The starting design was a nanobody seated against the helices and an adjoining strand of bacterial large ribosomal subunit protein uL18.

Target sequence: MAKLTRKQRLSRRHRRIRKHVSGTPERPRLFVRRSLRHMVACLIDDVEGKTLLALTTDSAKFRAAVSGSKTSQAEALGTCLAEKAKEQGITRVVFDRGGHPYHGRVKALAEKARENGLEF

Starting nanobody: QVQLQESGGGLVQAGGSLRLSCTTSGFTSGFYTLSWFRQAPGEEREFVGAIGWKSESTDYADSVKGRFTISRDNAKNTFYLQMNSLKTEDTAVYYCAKIILYVEGNEFVADAYWGQGTQVTVSS

The predicted pose of the binder on its target:
């Protein structure tokens, strides 16, 4: 049997997660994607097929405001996402770790989002 | 609105220490960092270090790591730059800044608010 690439293994894990994790207008899906240098976080309404919010740490404005480790950047992303979500009336989400393990930057983002008022 | 004022600059001998203070005023909601920058004559303003919202992380330029420490006292709305083992190359005007990060639409916006600067001179 041919070995799966790391990308293919990630995709397989994410498909398994998606069997049980779906977003609604009342409780959108908080989806995270992690690369070597950056993260993307999205709030998704899977019922209507809408992306309600999409943020990336790969932006000049983010880099201007957030110096330091990738973990610090994940913390800033989680904080800002939670605050923007609350402004839009969103307080409850379902977390989709994107096939990544729950530690490191993924955990840092999630913990900061919780600390700033998102329930999941 | 957001206002920052540096203090504590002065003349110090190489190898010495100096502590700068930055007092902030004005309410800030959301994410922000408190940062120190410096500018030597004829040079561009360079990053020195930063401390994150709620004092959860610090970051420093390579040139000052191990010698400079940033801290904050939220009760006094003040943050500090402790400078140890000073070198003549550290001579500059030091600026404090509050950098506010927020989201408009799907994009980050960063607004910077600066103090007026305080002179640090390191003599050999």
């Amino acid at each position: 049997m041919a070995k799966l690439t790391r990308k293919q293994r990630l995709s397989r894990r994410h498909r398994r997660i998606r069997k049980h994790v779906s977003g609604t207008p009342e409780r959108p899906r908080l989806f995270v994607r992690r690369s070597l240098r950056h993260m993307v976080a999205c709030l998704i309404d899977d019922v209507e097929g809408k992306t309600l919010l999409a943020l990336t740490t790969d932006s000049a404005k983010f880099r201007a405001a957030v110096s330091g480790s990738k973990t610090s950047q994940a913390e800033a992303l989680g904080t800002c996402l939670a605050e923007k979500a609350k402004e839009q009336g969103i307080t409850r989400v379902v977390f989709d770790r994107g096939g990544h393990p729950y530690h490191g930057r993924v955990k840092a983002l999630a913990e900061k989002a919780r600390e700033n008022g998102l329930e999941f | 609105q957001v206002q920052l004022q540096e203090s504590g600059g002065g003349l110090v001998q190489a190898g010495g220490s100096l502590r700068l203070s930055c007092t902030t005023s004005g309410f800030t909601s959301g994410f922000y960092t408190l940062s120190w920058f410096r500018q030597a004559p004829g040079e561009e303003r360079e990053f020195v270090g930063a401390i994150g919202w709620k004092s959860e992380s610090t970051d420093y330029a390579d040139s000052v790591k191990g010698r400079f420490t940033i801290s904050r006292d939220n009760a006094k709305n003040t943050f500090y730059l402790q400078m140890n083992s000073l070198k003549t190359e550290d001579t500059a005007v030091y600026y404090c800044a509050k950098i506010i990060l927020y989201v408009e639409g799907n994009e980050f916006v960063a607004d910077a608010y600066w103090g007026q600067g305080t002179q640090v001179t390191v003599s050999s």

The nanobody's CDR3 loop laid Leu101, Val103 and Phe108 across a hydrophobic patch formed by the target's Leu55, Phe62, Leu77 and Cys80. From CDR1, Phe31 rested on target Val66, Ala76 and Thr79, while CDR2 reached toward target Gly68 and Lys112. Numbering runs sequentially along each chain rather than following an antibody scheme. All structures and outcomes here were computed, not measured, with effects judged by comparing predicted interfaces.

## Mutant 1: Phe108Leu

The binder's Phe108 sat against target Leu55, Phe62, Leu77 and Cys80. If tested, Phe108Leu should come out behind the starting design. The mutant could not be placed reliably on the target, perhaps because leucine filled the patch less well than the aromatic ring.

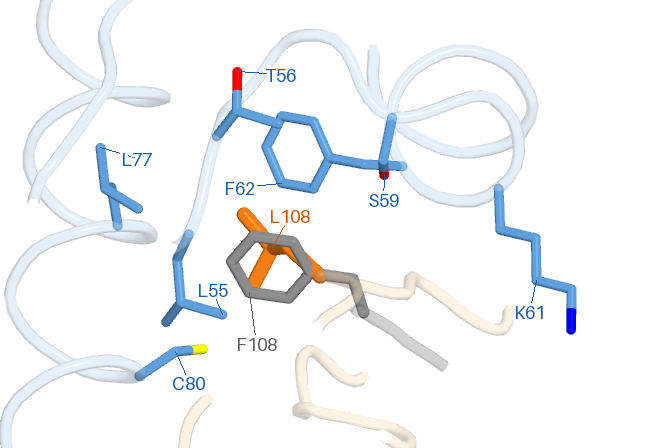
Phe108Leu, with the old side chain in gray, the new one in orange, and target residues including Leu55, Phe62, Leu77 and Cys80 in blue. These views use one predicted model apiece and draw its polar contacts as dashes; the text follows the consensus of the predictions, so the two can differ.

## Mutant 2: Gly30Tyr

Gly30, in CDR1, only grazed target Glu83. The Gly30Tyr variant looked like a better predicted binder than the starting design and became the current lead. Tyrosine brushed target Glu83 and Glu87, and binder Glu56 no longer sat near the like-charged target Glu75. Reduced repulsion may have helped, but the tyrosine's faint contacts explained little.

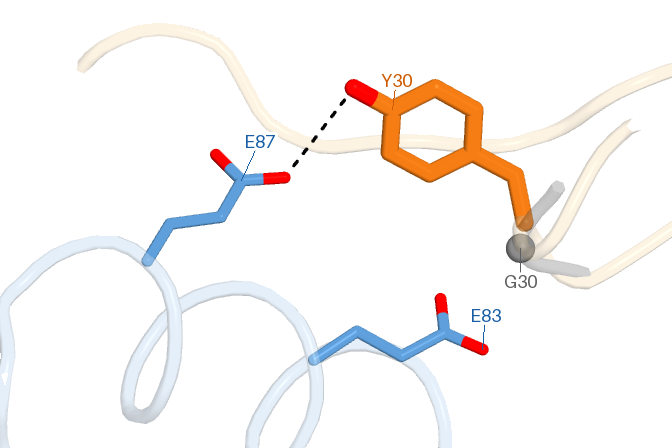
Gly30Tyr beside target Glu83 and Glu87.

## Mutant 3: Glu104Arg/Phe108Leu

In CDR3, Glu104 lightly touched target Lys84, while Phe108 occupied the hydrophobic patch. Glu104Arg/Phe108Leu was expected to weaken binding greatly relative to the current lead. No dependable binding arrangement emerged. Losing the ring probably contributed, though the arginine's own effect was unclear from this pair.

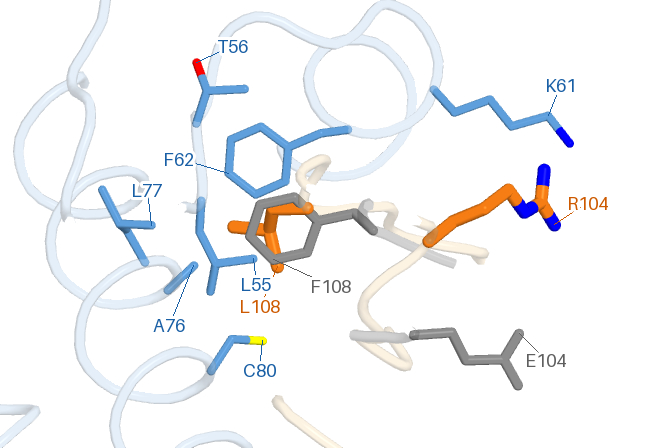
Glu104Arg/Phe108Leu with target residues including Leu55, Phe62, Leu77 and Cys80.

## Mutant 4: Ile99Val

Ile99, in CDR3, leaned on target Ala65. In the Ile99Val variant, predicted recognition of the target was far poorer than in the current lead. Valine, one carbon smaller, still reached Ala65. Binder Asp59 lost its packing against target Gly68, but other contacts appeared, including a salt bridge from binder Lys54 to target Glu75. These changes did not explain so large a drop.

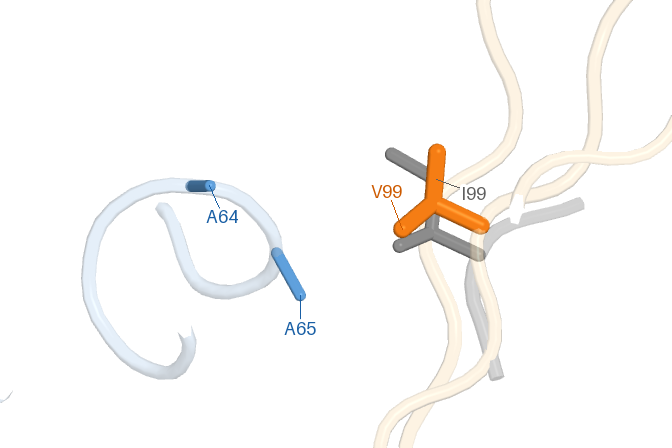
Ile99Val beside target Ala64 and Ala65.

## Mutant 5: Lys54Gly

Lys54, in CDR2, hydrogen-bonded to target Asn116 and, through its backbone, to target Lys112. What Lys54Gly produced was weaker predicted binding than the current lead's. Glycine kept only a glancing contact with Lys112, and binder Ala110 left target Lys61. The missing hydrogen bonds were a plausible cause.

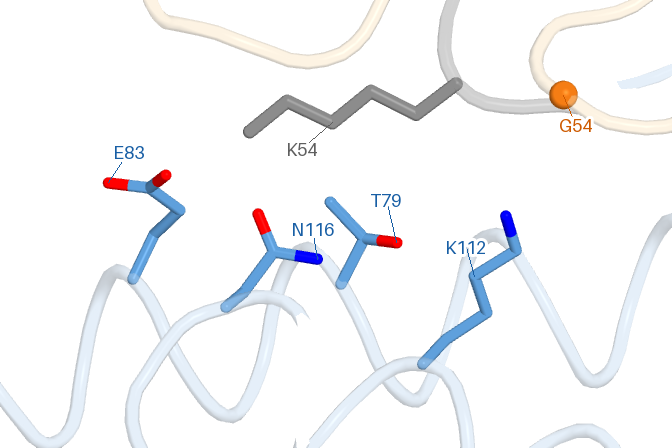
Lys54Gly with target Thr79, Glu83, Lys112 and Asn116.

## Mutant 6: Phe108Leu with Tyr30 present

Binder Phe108 still covered target Leu55, Phe62, Leu77 and Cys80 in the current lead. The computed consequence of Phe108Leu for complex formation was a large loss. Leucine gave up Leu55, kept the rest and gained a backbone hydrogen bond to target Ser59. The nanobody shifted, forming some new contacts while its Thr33 and Ile99 lost their hold on target Ala65. The ring seemed to help set the whole binder's position.

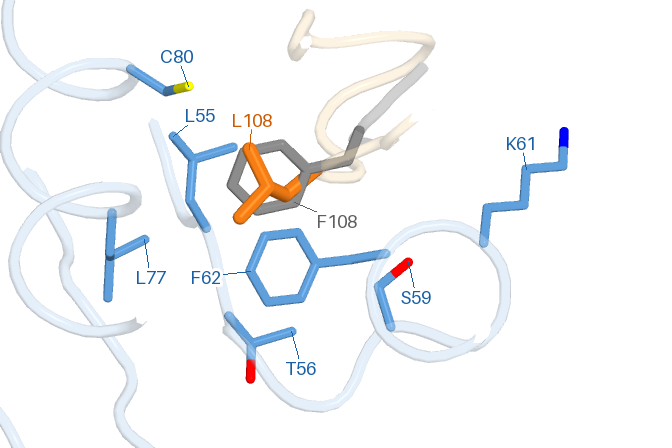
Phe108Leu with target residues including Leu55, Ser59, Phe62 and Cys80.

## Mutant 7: Tyr30Asn

Binder Tyr30 skimmed target Glu83 and Glu87. Put to the test, Tyr30Asn should fall far behind the current lead. Asparagine retained only a faint touch on Glu83. A large aromatic side chain apparently suited this position, although the contacts did not show why.

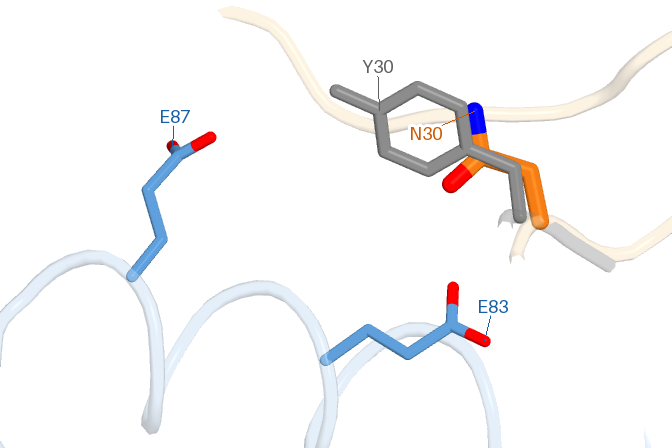
Tyr30Asn beside target Glu83 and Glu87.

## Mutant 8: Val103Ala

Val103, in CDR3, lay against target Leu55 and Lys84. As modelled, the Val103Ala variant looked like neither a better nor a worse binder than the current lead, so valine stayed. Alanine kept both contacts, suggesting that a small side chain was enough. Elsewhere, binder Asn106 slipped off target Leu53, while CDR2 gained packing against target Glu75 and Thr79.

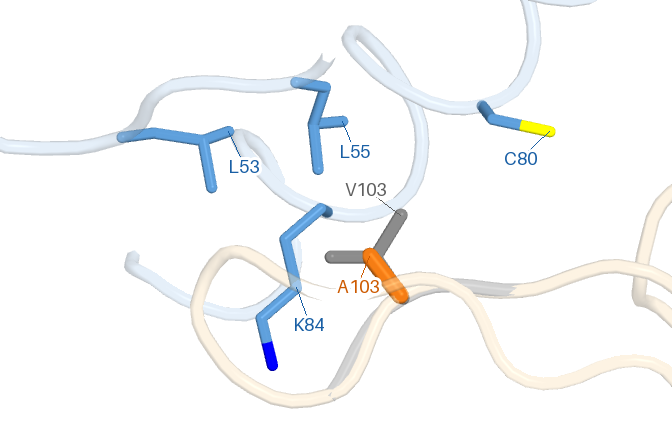
Val103Ala with target Leu53, Leu55, Cys80 and Lys84.

## Mutant 9: Ser57Gly/Phe108Ile

Ser57, in CDR2, just reached target Ser72 and Glu75, and binder Phe108 filled the hydrophobic patch. Ser57Gly/Phe108Ile was expected to weaken binding sharply compared with the current lead. Glycine made no lasting contact. Isoleucine lost target Leu55 while its backbone hydrogen-bonded to target Thr56 and Ser59. The nanobody shifted, and its Thr33 and Leu101 lost contacts with target Ala65. The resemblance to Phe108Leu suggested the missing ring mattered, but neither substitution was isolated.

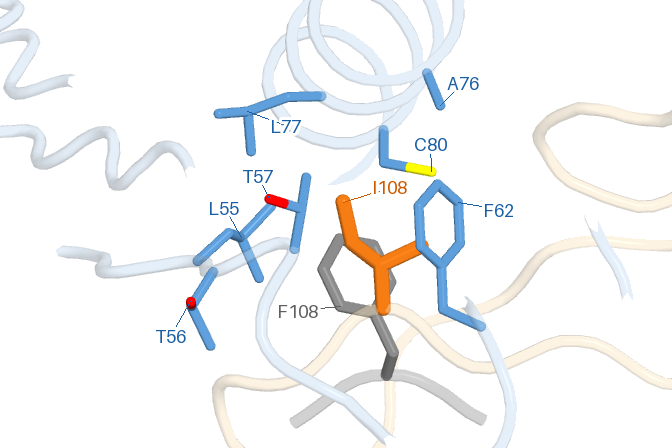
Phe108Ile with target residues including Leu55, Thr56, Phe62 and Cys80.

## Mutant 10: Val103Leu

This substitution lengthened binder Val103 where it met target Leu55 and Lys84. In the Val103Leu variant, computed recognition was much poorer than in the current lead. Leucine kept both partners, but binder Asn106 lost its contacts with target Leu53 and Ala54, and binder Phe31 came off target Cys80. Since alanine had been tolerated, the extra bulk probably nudged other residues out of place.

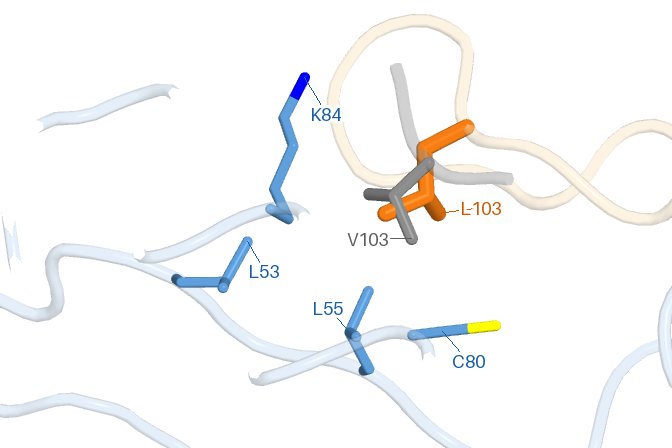
Val103Leu with target Leu53, Leu55, Cys80 and Lys84.

## Mutant 11: Lys54Leu

Binder Lys54 made hydrogen bonds to target Lys112 and Asn116. What Lys54Leu produced was far weaker modelled binding than the current lead's. Leucine rested against Lys112 but made neither bond. Together with the glycine result, this suggested that the site needed polar interactions that hydrophobic packing could not replace.

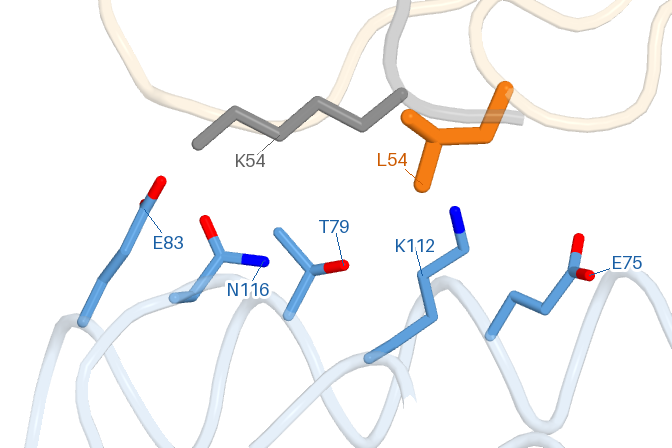
Lys54Leu with target residues including Glu83, Lys112 and Asn116.

## Mutant 12: Ser57Gly/Val103Ile

Binder Ser57 grazed target Ser72 and Glu75, while binder Val103 touched target Leu55 and Lys84. For complex formation, the predicted consequence of Ser57Gly/Val103Ile was a loss against the current lead. Glycine had no stable partner, and isoleucine added target Cys80 to valine's contacts. Crowding in CDR3 or a more flexible CDR2 could have been responsible.

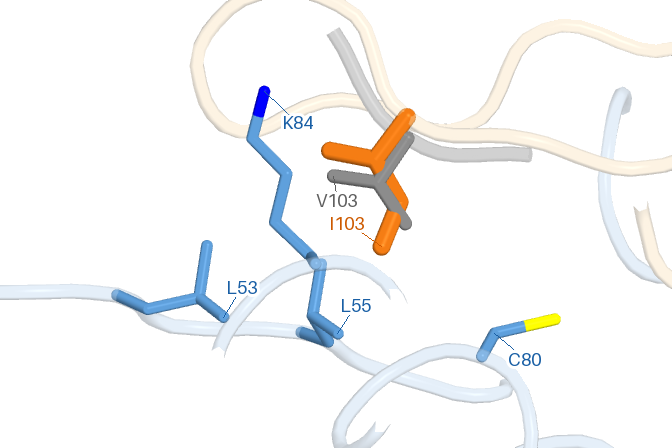
Val103Ile with target Leu53, Leu55, Cys80 and Lys84.

## Mutant 13: Gly52Tyr/Asn106Gly

Gly52, in CDR2, had no consistent target contact. Asn106, in CDR3, lay on target Leu53 and hydrogen-bonded to the backbone of target Ala54. If tested, Gly52Tyr/Asn106Gly should come out ahead of the current lead, and both substitutions were carried forward.

Tyrosine settled against target Val66 and Ser72 and hydrogen-bonded to the backbone of target Gly68, while binder Asp59 gained contact with target Ser69. The new glycine only brushed target Ala54 and Leu55. Filling unused space beside CDR2 may have outweighed the lost asparagine contacts, or glycine may have relaxed CDR3. Neither substitution was tried alone.

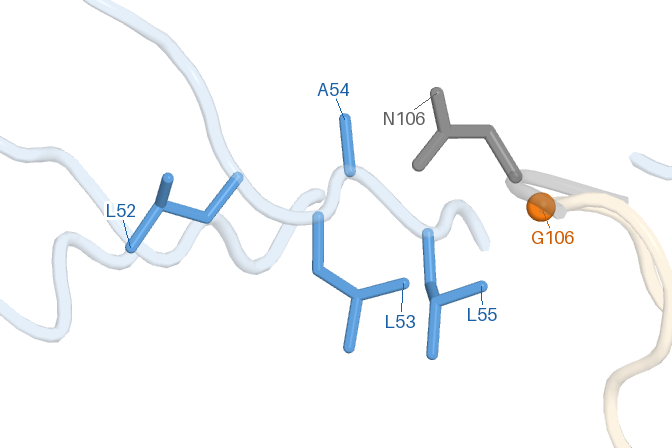
Asn106Gly beside target Leu52, Leu53, Ala54 and Leu55.

## Mutant 14: Trp53Asp

Trp53, in CDR2, had originally touched target Thr79 but by now had no regular partner. The Trp53Asp variant looked like a better predicted binder than the current lead and replaced it. Aspartate made no persistent contact either. However, binder Ser55 gained a hydrogen bond to target Glu75, while binder Tyr52 lost its bond to target Gly68. The benefit was probably indirect, with the loop settling differently once the bulky ring was gone.

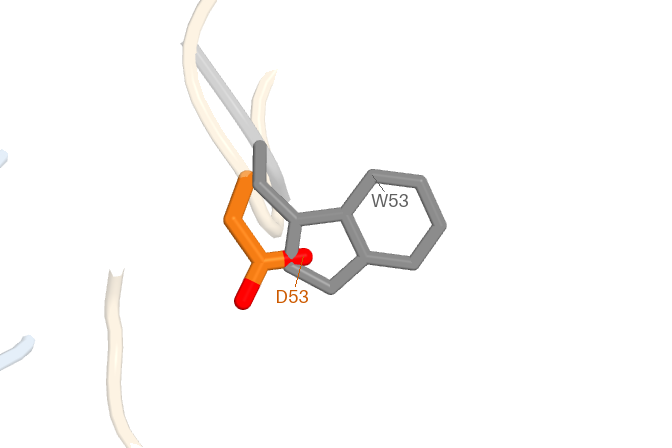
Trp53Asp, with no target residue near enough to be drawn.

## Mutant 15: Tyr52Trp

Binder Tyr52 now rested on target Ser72. Tyr52Trp was expected to weaken binding greatly, so the current lead stood. Tryptophan touched target Val66 and Ser67 as well as Ser72, but binder Lys54, Ser55 and Asp59 lost hydrogen bonds to target Lys112, Glu75 and Ser69, respectively. The larger ring likely gained its packing at the expense of CDR2's polar network.

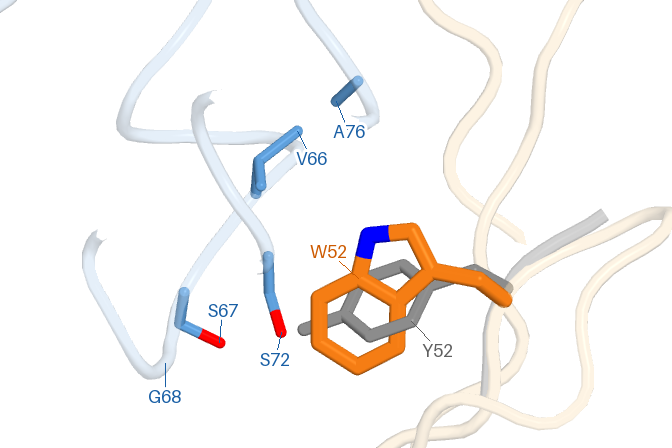
Tyr52Trp with target Val66, Ser67, Gly68, Ser72 and Ala76.

## What the predictions favored

The best design carried Gly30Tyr/Gly52Tyr/Trp53Asp/Asn106Gly. It had a confidently modelled interface and was predicted to bind far better than the starting nanobody.

Final sequence: QVQLQESGGGLVQAGGSLRLSCTTSGFTSYFYTLSWFRQAPGEEREFVGAIYDKSESTDYADSVKGRFTISRDNAKNTFYLQMNSLKTEDTAVYYCAKIILYVEGGEFVADAYWGQGTQVTVSS

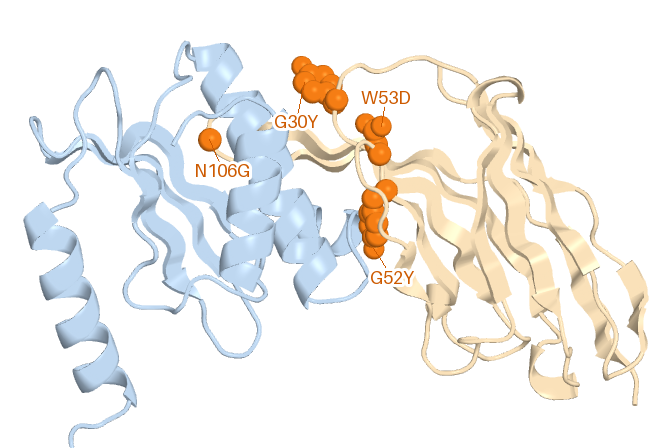
The whole final complex, with the target in pale blue, the binder in pale orange and the side chains that differ from the start as orange spheres.

The predictions favored a hydrophobic CDR3 anchor, with aromatic Phe108 on target Leu55, Phe62, Leu77 and Cys80, Leu101 alongside it, and Ile99 on target Ala65. Binder position 103 did best with something small, either valine or alanine. In CDR1, Phe31 covered target Ala76, Thr79 and Cys80, and tyrosine was preferred at binder position 30.

CDR2 supplied the polar side of the interface. Its Lys54 paired with target Glu83 and Lys112, its Ser55 and Ser57 with target Glu75, and its Asp59 with target Ser69 and Ser72. Binder Tyr52 and Gly106 were favored as a pair, and in their presence aspartate beat tryptophan at binder position 53.

The predictions argued against replacing the binder's Phe108 with an aliphatic residue, trimming Ile99, swapping Tyr30 for asparagine or stripping Lys54 of its polar side chain. They also disfavored leucine at 103 and tryptophan at 52, where added bulk came with lost hydrogen bonds nearby.